# Side-chain substitutions in a minibinder against a phage tail assembly protein

The site on this Desulfovibrionaceae phage tail assembly protein posed a mixed chemical problem: charged arginines, which favor water or a counter-charge, lay near aromatic and aliphatic side chains, which favor burial. The starting design was a helical minibinder of 92 residues. All structures and binding outcomes were computed predictions, and none was measured experimentally.

Target sequence: MPQTKEIKSGIPQDDNVFTLSAPYTTPAGEELKEVRPKTRFTVRDMREVNRLTDRPEDYEIAGVAIMCGLPVEDLLDMDARDYMPLRDRFFDLVGAPKVVS

Starting binder: SEEEEEALAEALEIVKPVIQFMLWLANYMVEQIKAAGSKKDKKKAVKAAKDYLENLFNDAVEELGEEEAEPLKQLEEQLEQAFDQLEIALNS

Here is the predicted structure of the unmutated complex.
């Protein structure tokens, strides 16, 4: 397919930028259009997950939040169409195998 | 002594979150392996899980130092052995 996604001119391109499917107004009232996920998930980040929650069932969303540099509340209200690709990127970042069907 | 107990408690606070994260992620990896559609994909997923665990341990050693990361090394080895057994079962 021809490239049709406009890339911001005058700013170096960054493969880590994730553009939301539509602008999203966070619970704090800020407009979010794109996310810049981390390129590494470190031991310090793992400790931060534990500081955000003591419940393993919340480790996924806490990890995604840390990767994105967003509060968990921003992800809780995010459209699943945008959250799921970020979740997939998080598991890729930590090196977990993906389901292949 | 109280000083030694306090130092141990501080070290455990550093290592415990990493252990909990590794165990949580290992369970996720097992579920992904179970969900894969073919033996070939399952074997590929097992290899990826083992490679990830090795990388994770290396990162932990870099961050914590070899002495504090030693309990993680034991966990990493046990998890790799578990994935090896799973790979054997997949080949049977």
């Amino acid at each position: 397919m021809p490239q049709t996604k406009e890339i911001k001119s005058g700013i170096p391109q960054d493969d880590n930028v994730f553009t939301l499917s539509a602008p999203y107004t966070t619970p704090a009232g800020e407009e979010l259009k794109e996310v810049r996920p981390k390129t590494r998930f470190t031991v310090r980040d793992m400790r931060e997950v534990n500081r955000l929650t003591d419940r393993p069932e919340d480790y996924e969303i806490a990890g995604v939040a840390i990767m994105c540099g967003l509060p968990v509340e921003d992800l809780l209200d995010m459209d699943a169409r945008d959250y799921m690709p970020l979740r997939d990127r998080f598991f890729d970042l930590v090196g977990a195998p993906k389901v292949v069907s | 002594s109280e000083e030694e107990e306090e130092a141990l408690a501080e070290a455990l606070e550093i290592v415990k979150p990493v252990i909990q994260f590794m165990l949580w992620l290992a369970n996720y990896m097992v579920e992904q392996i179970k969900a894969a559609g073919s033996k070939k994909d399952k074997k590929k997923a097992v290899k990826a899980a083992k490679d990830y665990l090795e990388n994770l341990f290396n990162d932990a050693v870099e961050e914590l130092g070899e002495e504090e990361a030693e309990p993680l090394k034991q966990l990493e080895e046990q998890l790799e052995q578990a994935f090896d057994q799973l790979e054997i079962a997949l080949n049977s």

## Ala49→Ser

Binder Ala49, in helix 2, grazed target Pro97. The candidate's predicted affinity roughly matched that of the starting design, which was retained. Serine made the same marginal contact, suggesting that its hydroxyl added little.

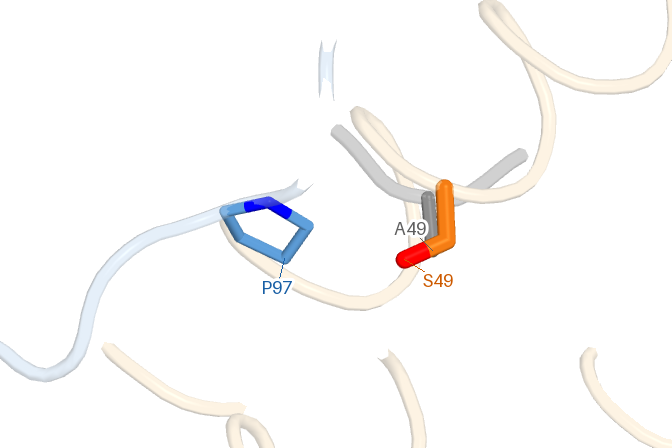
Ala49→Ser beside target Pro97, with the old side chain gray, the new one orange and the target blue. Here and below, any dashes link polar atoms that lie close in one sampled model; the text counts only contacts that most of the models share.

## Phe21→Leu and Leu56→Met

Binder Phe21, in helix 1, lay against target Phe41, Met46, Val49 and Phe90, while Leu56, in helix 2, also met Met46. This candidate was predicted to fall behind the starting design and was dropped. No reliable pose emerged. Leucine may have underfilled the ring's hydrophobic pocket, although neither substitution was tested alone.

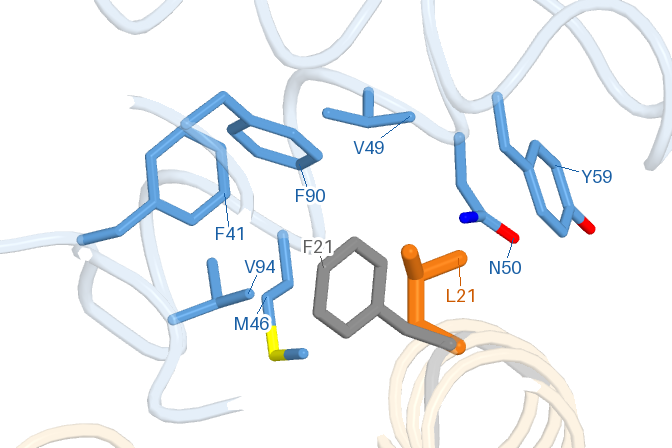
Phe21→Leu among target residues including Phe41, Met46, Val49 and Phe90.

## Val18→Phe and Gln32→Leu

In binder helix 1, Val18 lightly touched target Val43 and Met46, and Gln32 rested on target Val99. The modelled candidate bound far more weakly than the starting design and was discarded. It could not be placed with confidence, so crowding by the larger phenylalanine remained only a conjecture.

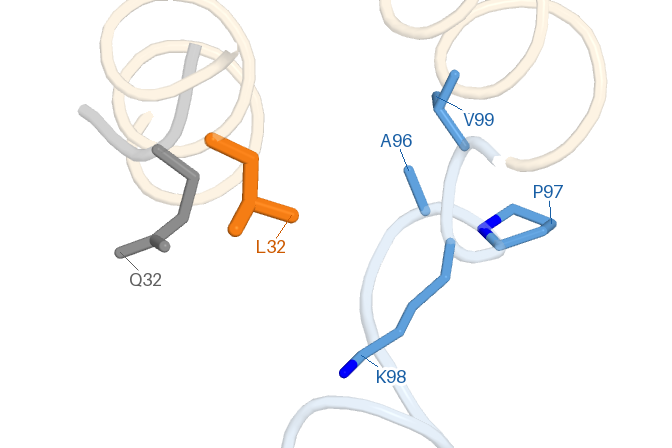
Gln32→Leu beside target Ala96, Pro97, Lys98 and Val99.

## Tyr52→Ala

Binder Tyr52, in helix 2, contacted target Val94 and Gly95 and hydrogen-bonded to the Val94 backbone. Predicted binding improved greatly, and the candidate became the best design so far. Alanine kept only the Gly95 contact, while binder Glu63 exchanged its salt bridge with target Arg44 for a hydrogen bond to the Val43 backbone. Tyrosine's bulk may have hindered seating against the target loop, outweighing its hydrogen bond.

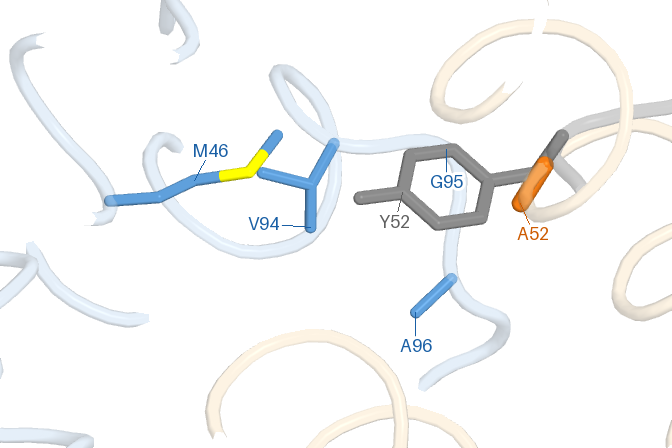
Tyr52→Ala with target Met46, Val94, Gly95 and Ala96.

## Ile14→Leu, Pro17→Ala and Gln20→Asn

Along binder helix 1, Ile14 skimmed target Arg47, Pro17 lay against Arg47 and Asn50, and Gln20 now only brushed Asn50 and Tyr59. Computed affinity rose relative to the best design so far, and all three substitutions were carried forward.

Leu14 reached target Val43, Arg44 and Arg47, Ala17 added Met46, and Asn20 hydrogen-bonded to Asn50 while contacting Tyr59. Binder Glu10 gained salt bridges to both arginines, although binder Trp24 and Leu25 lost target Pro56 and Val94, respectively. Removing proline may have regularized the helix, but the contributions could not be separated.

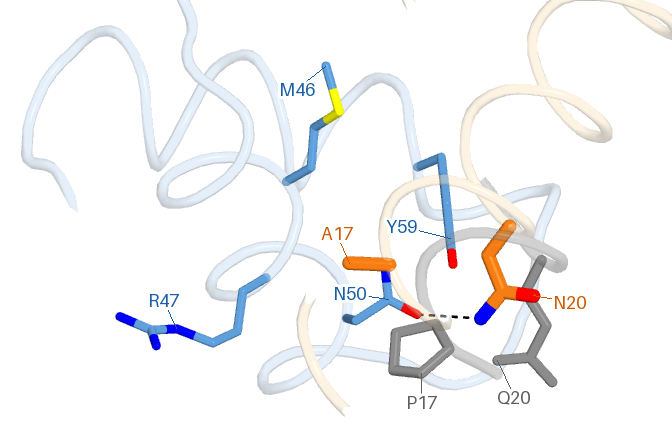
Pro17→Ala and Gln20→Asn with target Met46, Arg47, Asn50 and Tyr59.

## Ala17→Asp and Asn20→Asp

Binder Ala17 sat against target Met46, Arg47 and Asn50, and binder Asn20 engaged Asn50 and Tyr59. The pair rendered the binder less potent in the prediction and was not kept. Asp17 gained a backbone hydrogen bond to Asn50 but lost Met46, while Asp20 lost its hydrogen bond. Salt bridges from binder Glu10 to target Arg44 and from Glu13 to Arg51 also disappeared. The cost of desolvating carboxylates plausibly outweighed their attraction to nearby arginines.

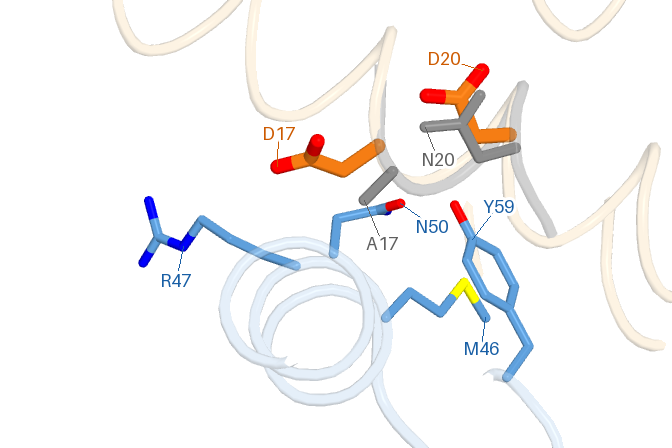
Ala17→Asp and Asn20→Asp with target Met46, Arg47, Asn50 and Tyr59.

## Tyr28→Trp

Binder Tyr28, in helix 1, contacted target Phe91 and Ala96. Predicted affinity approximately matched the best design so far, so tyrosine stayed. Tryptophan retained Phe91 and traded Ala96 for Lys98, suggesting that either ring could cover this patch.

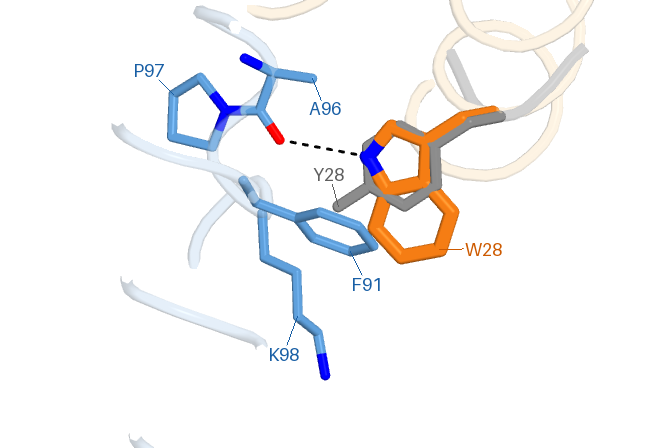
Tyr28→Trp with target Phe91, Ala96, Pro97 and Lys98.

## Glu13→Gln and Glu63→His

Binder Glu13, in helix 1, lay along target Arg47 and paired with Arg51. Glu63, in helix 2, contacted target Val43 and again formed a salt bridge with Arg44. The candidate was expected to trail the best design so far and was set aside. Gln13 scarcely reached its arginines, while His63 preserved packing without the salt bridge. Losing both negative charges probably reduced complementarity to this basic surface.

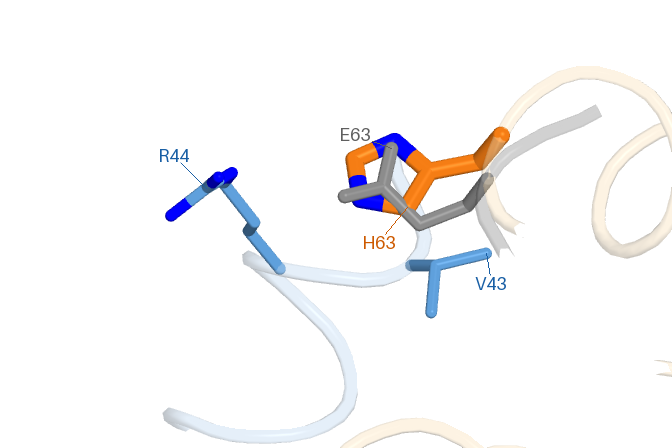
Glu63→His beside target Val43 and Arg44.

## Asn20→Ser and Glu63→Asp

Binder Asn20 hydrogen-bonded to target Asn50 and touched Tyr59, while binder Glu63 engaged Val43 and Arg44. As modelled, the candidate and the best design so far bound about equally, and neither substitution was adopted. Ser20 kept only Tyr59. Asp63 lost Arg44 but hydrogen-bonded to the backbone of Val43, a residue that binder Leu64 now also contacted. These gains may have offset the losses.

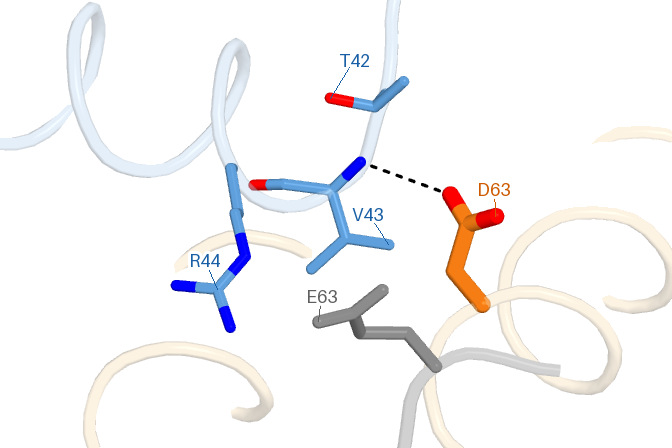
Glu63→Asp beside target Thr42, Val43 and Arg44.

## Glu10→Val

Binder Glu10, in helix 1, formed salt bridges with target Arg44 and Arg47. Predicted binding held about steady, and glutamate was retained. Valine lost both bridges and merely grazed Arg47. These ion pairs may have contributed little net stabilization, as is common where water competes for the charges.

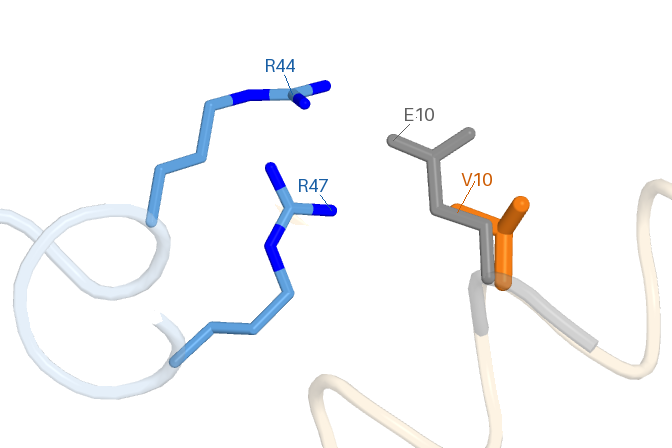
Glu10→Val with target Arg44 and Arg47.

## Trp24→Phe and Ala49→Ser

Binder Trp24, in helix 1, nestled against target Tyr59, Glu60, Phe90 and Phe91, whereas binder Ala49 had no persistent contact. Computed affinity rose, making this candidate the best design so far. Phe24 kept the same partners, Ser49 brushed target Pro97, and binder Phe21 exchanged target Val49 for Val94. The smaller ring may have fitted more comfortably. The earlier neutral result for Ala49→Ser was consistent with this reading, but came from a different background.

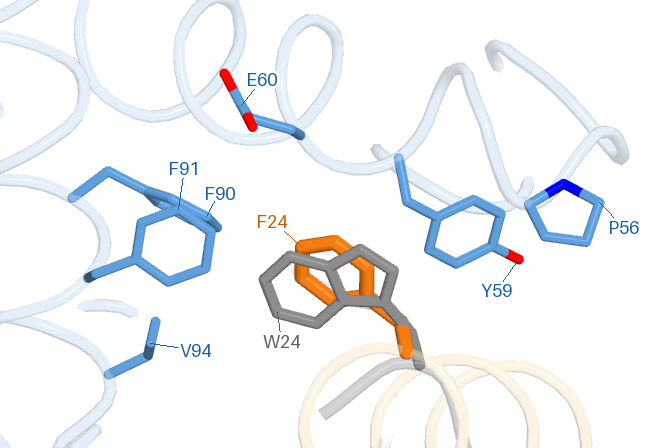
Trp24→Phe among target residues including Tyr59, Glu60, Phe90 and Phe91.

## Ala17→Asn and Ala60→Phe

Binder Ala17 contacted target Met46, Arg47 and Asn50, and Ala60, in binder helix 2, just reached target Val43. The substitutions were predicted to make the binder far less potent and were rejected. Phe60 contacted Val43 and Met46, but Asn17 retained only Asn50, and the salt bridges from binder Glu10 to target Arg44 and from Glu13 to Arg51 broke. Added bulk at either position may have displaced helix 1.

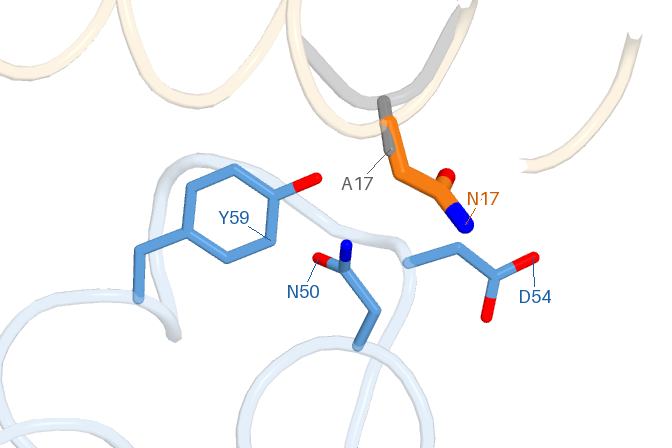
Ala17→Asn with target Asn50, Asp54 and Tyr59, the old binder superimposed on the new pose.

## Phe24→Leu and Leu56→Lys

Binder Phe24 lay against target Tyr59, Glu60, Phe90 and Phe91, and binder Leu56 against Met46. Predicted affinity decreased sharply, leaving the best design so far unchanged. Leu24 kept the same neighbors, and Lys56 retained Met46 while adding a hydrogen bond to the target Val94 backbone. Binder Glu63 lost target Arg44. The contacts did not readily explain so large a drop, though burying lysine's charge or losing aromatic packing could have contributed.

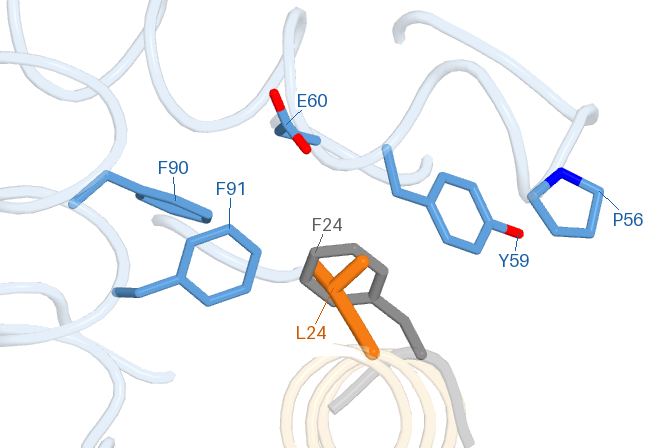
Phe24→Leu with target Pro56, Tyr59, Glu60, Phe90 and Phe91.

## Glu10→Thr

Binder Glu10 still paired with target Arg44 and Arg47. The candidate came out about level with the best design so far in predicted binding and was not adopted. Threonine only skimmed Arg47, and binder Leu14 lost Arg44. As with valine, the charge here appeared dispensable.

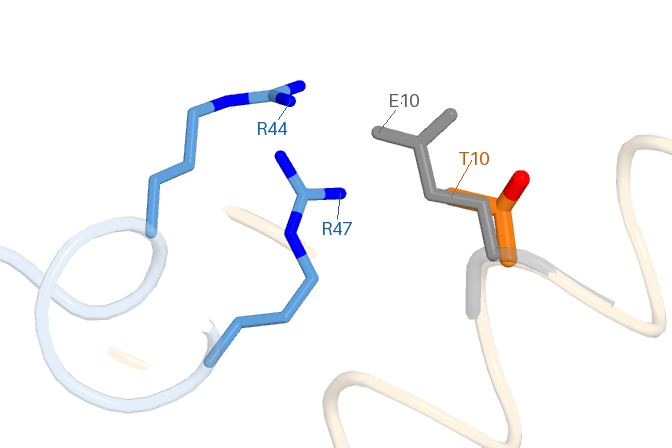
Glu10→Thr with target Arg44 and Arg47.

## Ala45→Leu and Gly65→Pro

Binder Ala45, in helix 2, lightly touched target Pro97, while Gly65, in a binder loop, had no lasting contact. The modelled candidate bound more tightly than the best design so far and replaced it. Leu45 rested on target Pro97 and Val99, Pro65 gained no stable partner, and binder Leu14 and Glu63 lost target Arg44. Wider hydrophobic coverage, a stiffer binder loop or both could have accounted for the gain.

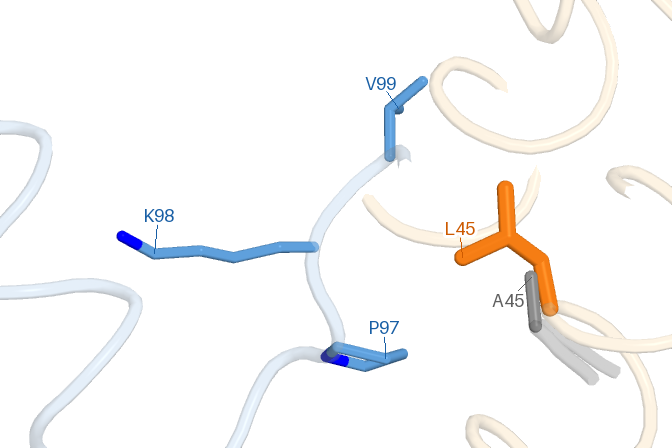
Ala45→Leu beside target Pro97, Lys98 and Val99.

## Met29→Leu and Lys44→Leu

Binder Met29, in helix 1, contacted target Pro97, whereas binder Lys44, in helix 2, had no consistent target partner. Expected affinity was neither appreciably raised nor lowered, and both original residues stayed. Leu29 touched target Ala96 as well as Pro97, and Leu44 remained unengaged. Leucine apparently supplied a nonpolar surface comparable to that of methionine.

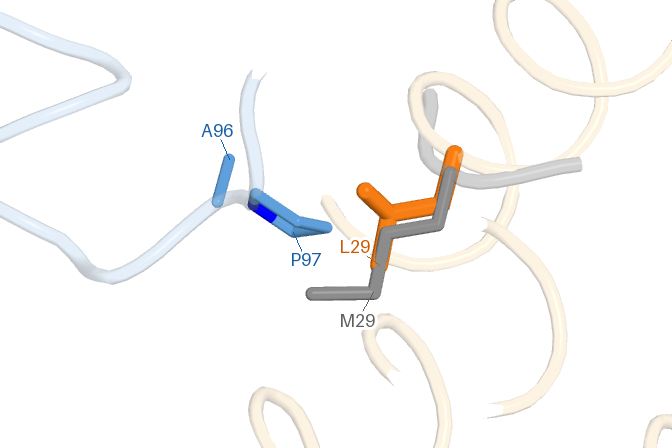
Met29→Leu beside target Ala96 and Pro97.

## The final design and the preferences of the site

The best design overall carried Ile14→Leu, Pro17→Ala, Gln20→Asn, Trp24→Phe, Ala45→Leu, Ala49→Ser, Tyr52→Ala and Gly65→Pro. Its interface was modelled confidently, and its predicted binding was far better than that of the starting design.

Final binder: SEEEEEALAEALELVKAVINFMLFLANYMVEQIKAAGSKKDKKKLVKASKDALENLFNDAVEELPEEEAEPLKQLEEQLEQAFDQLEIALNS

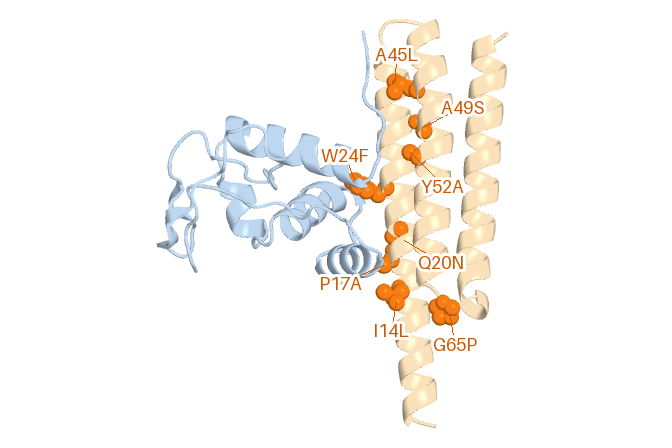
The final complex, with the target pale blue, the binder pale orange and side chains that differ from the start shown as orange spheres.

The predictions favored a hydrophobic center, with binder Phe21 and Phe24 against the target's aromatic residues, Leu25 on Phe91 and Val94, and Leu56 on Met46. Facing the target's Gly95–Val99 loop, they favored alanine over tyrosine at binder position 52, and accepted tyrosine or tryptophan at 28 and methionine or leucine at 29. Leu45 was favored together with Pro65.

Along the target's arginine-rich helix, the preferred binder combined leucine at 14, alanine at 17, a compact neutral polar residue at 20, and acidic residues at 13 and 63. The charge at 10 was optional. The predictions argued against aspartate at 17 and 20, extra bulk at 17, 18 or 60, leucine at 21, 24 or 32, and lysine or methionine at 56. Each of these cautions rested on paired substitutions, so none established the effect of a single residue.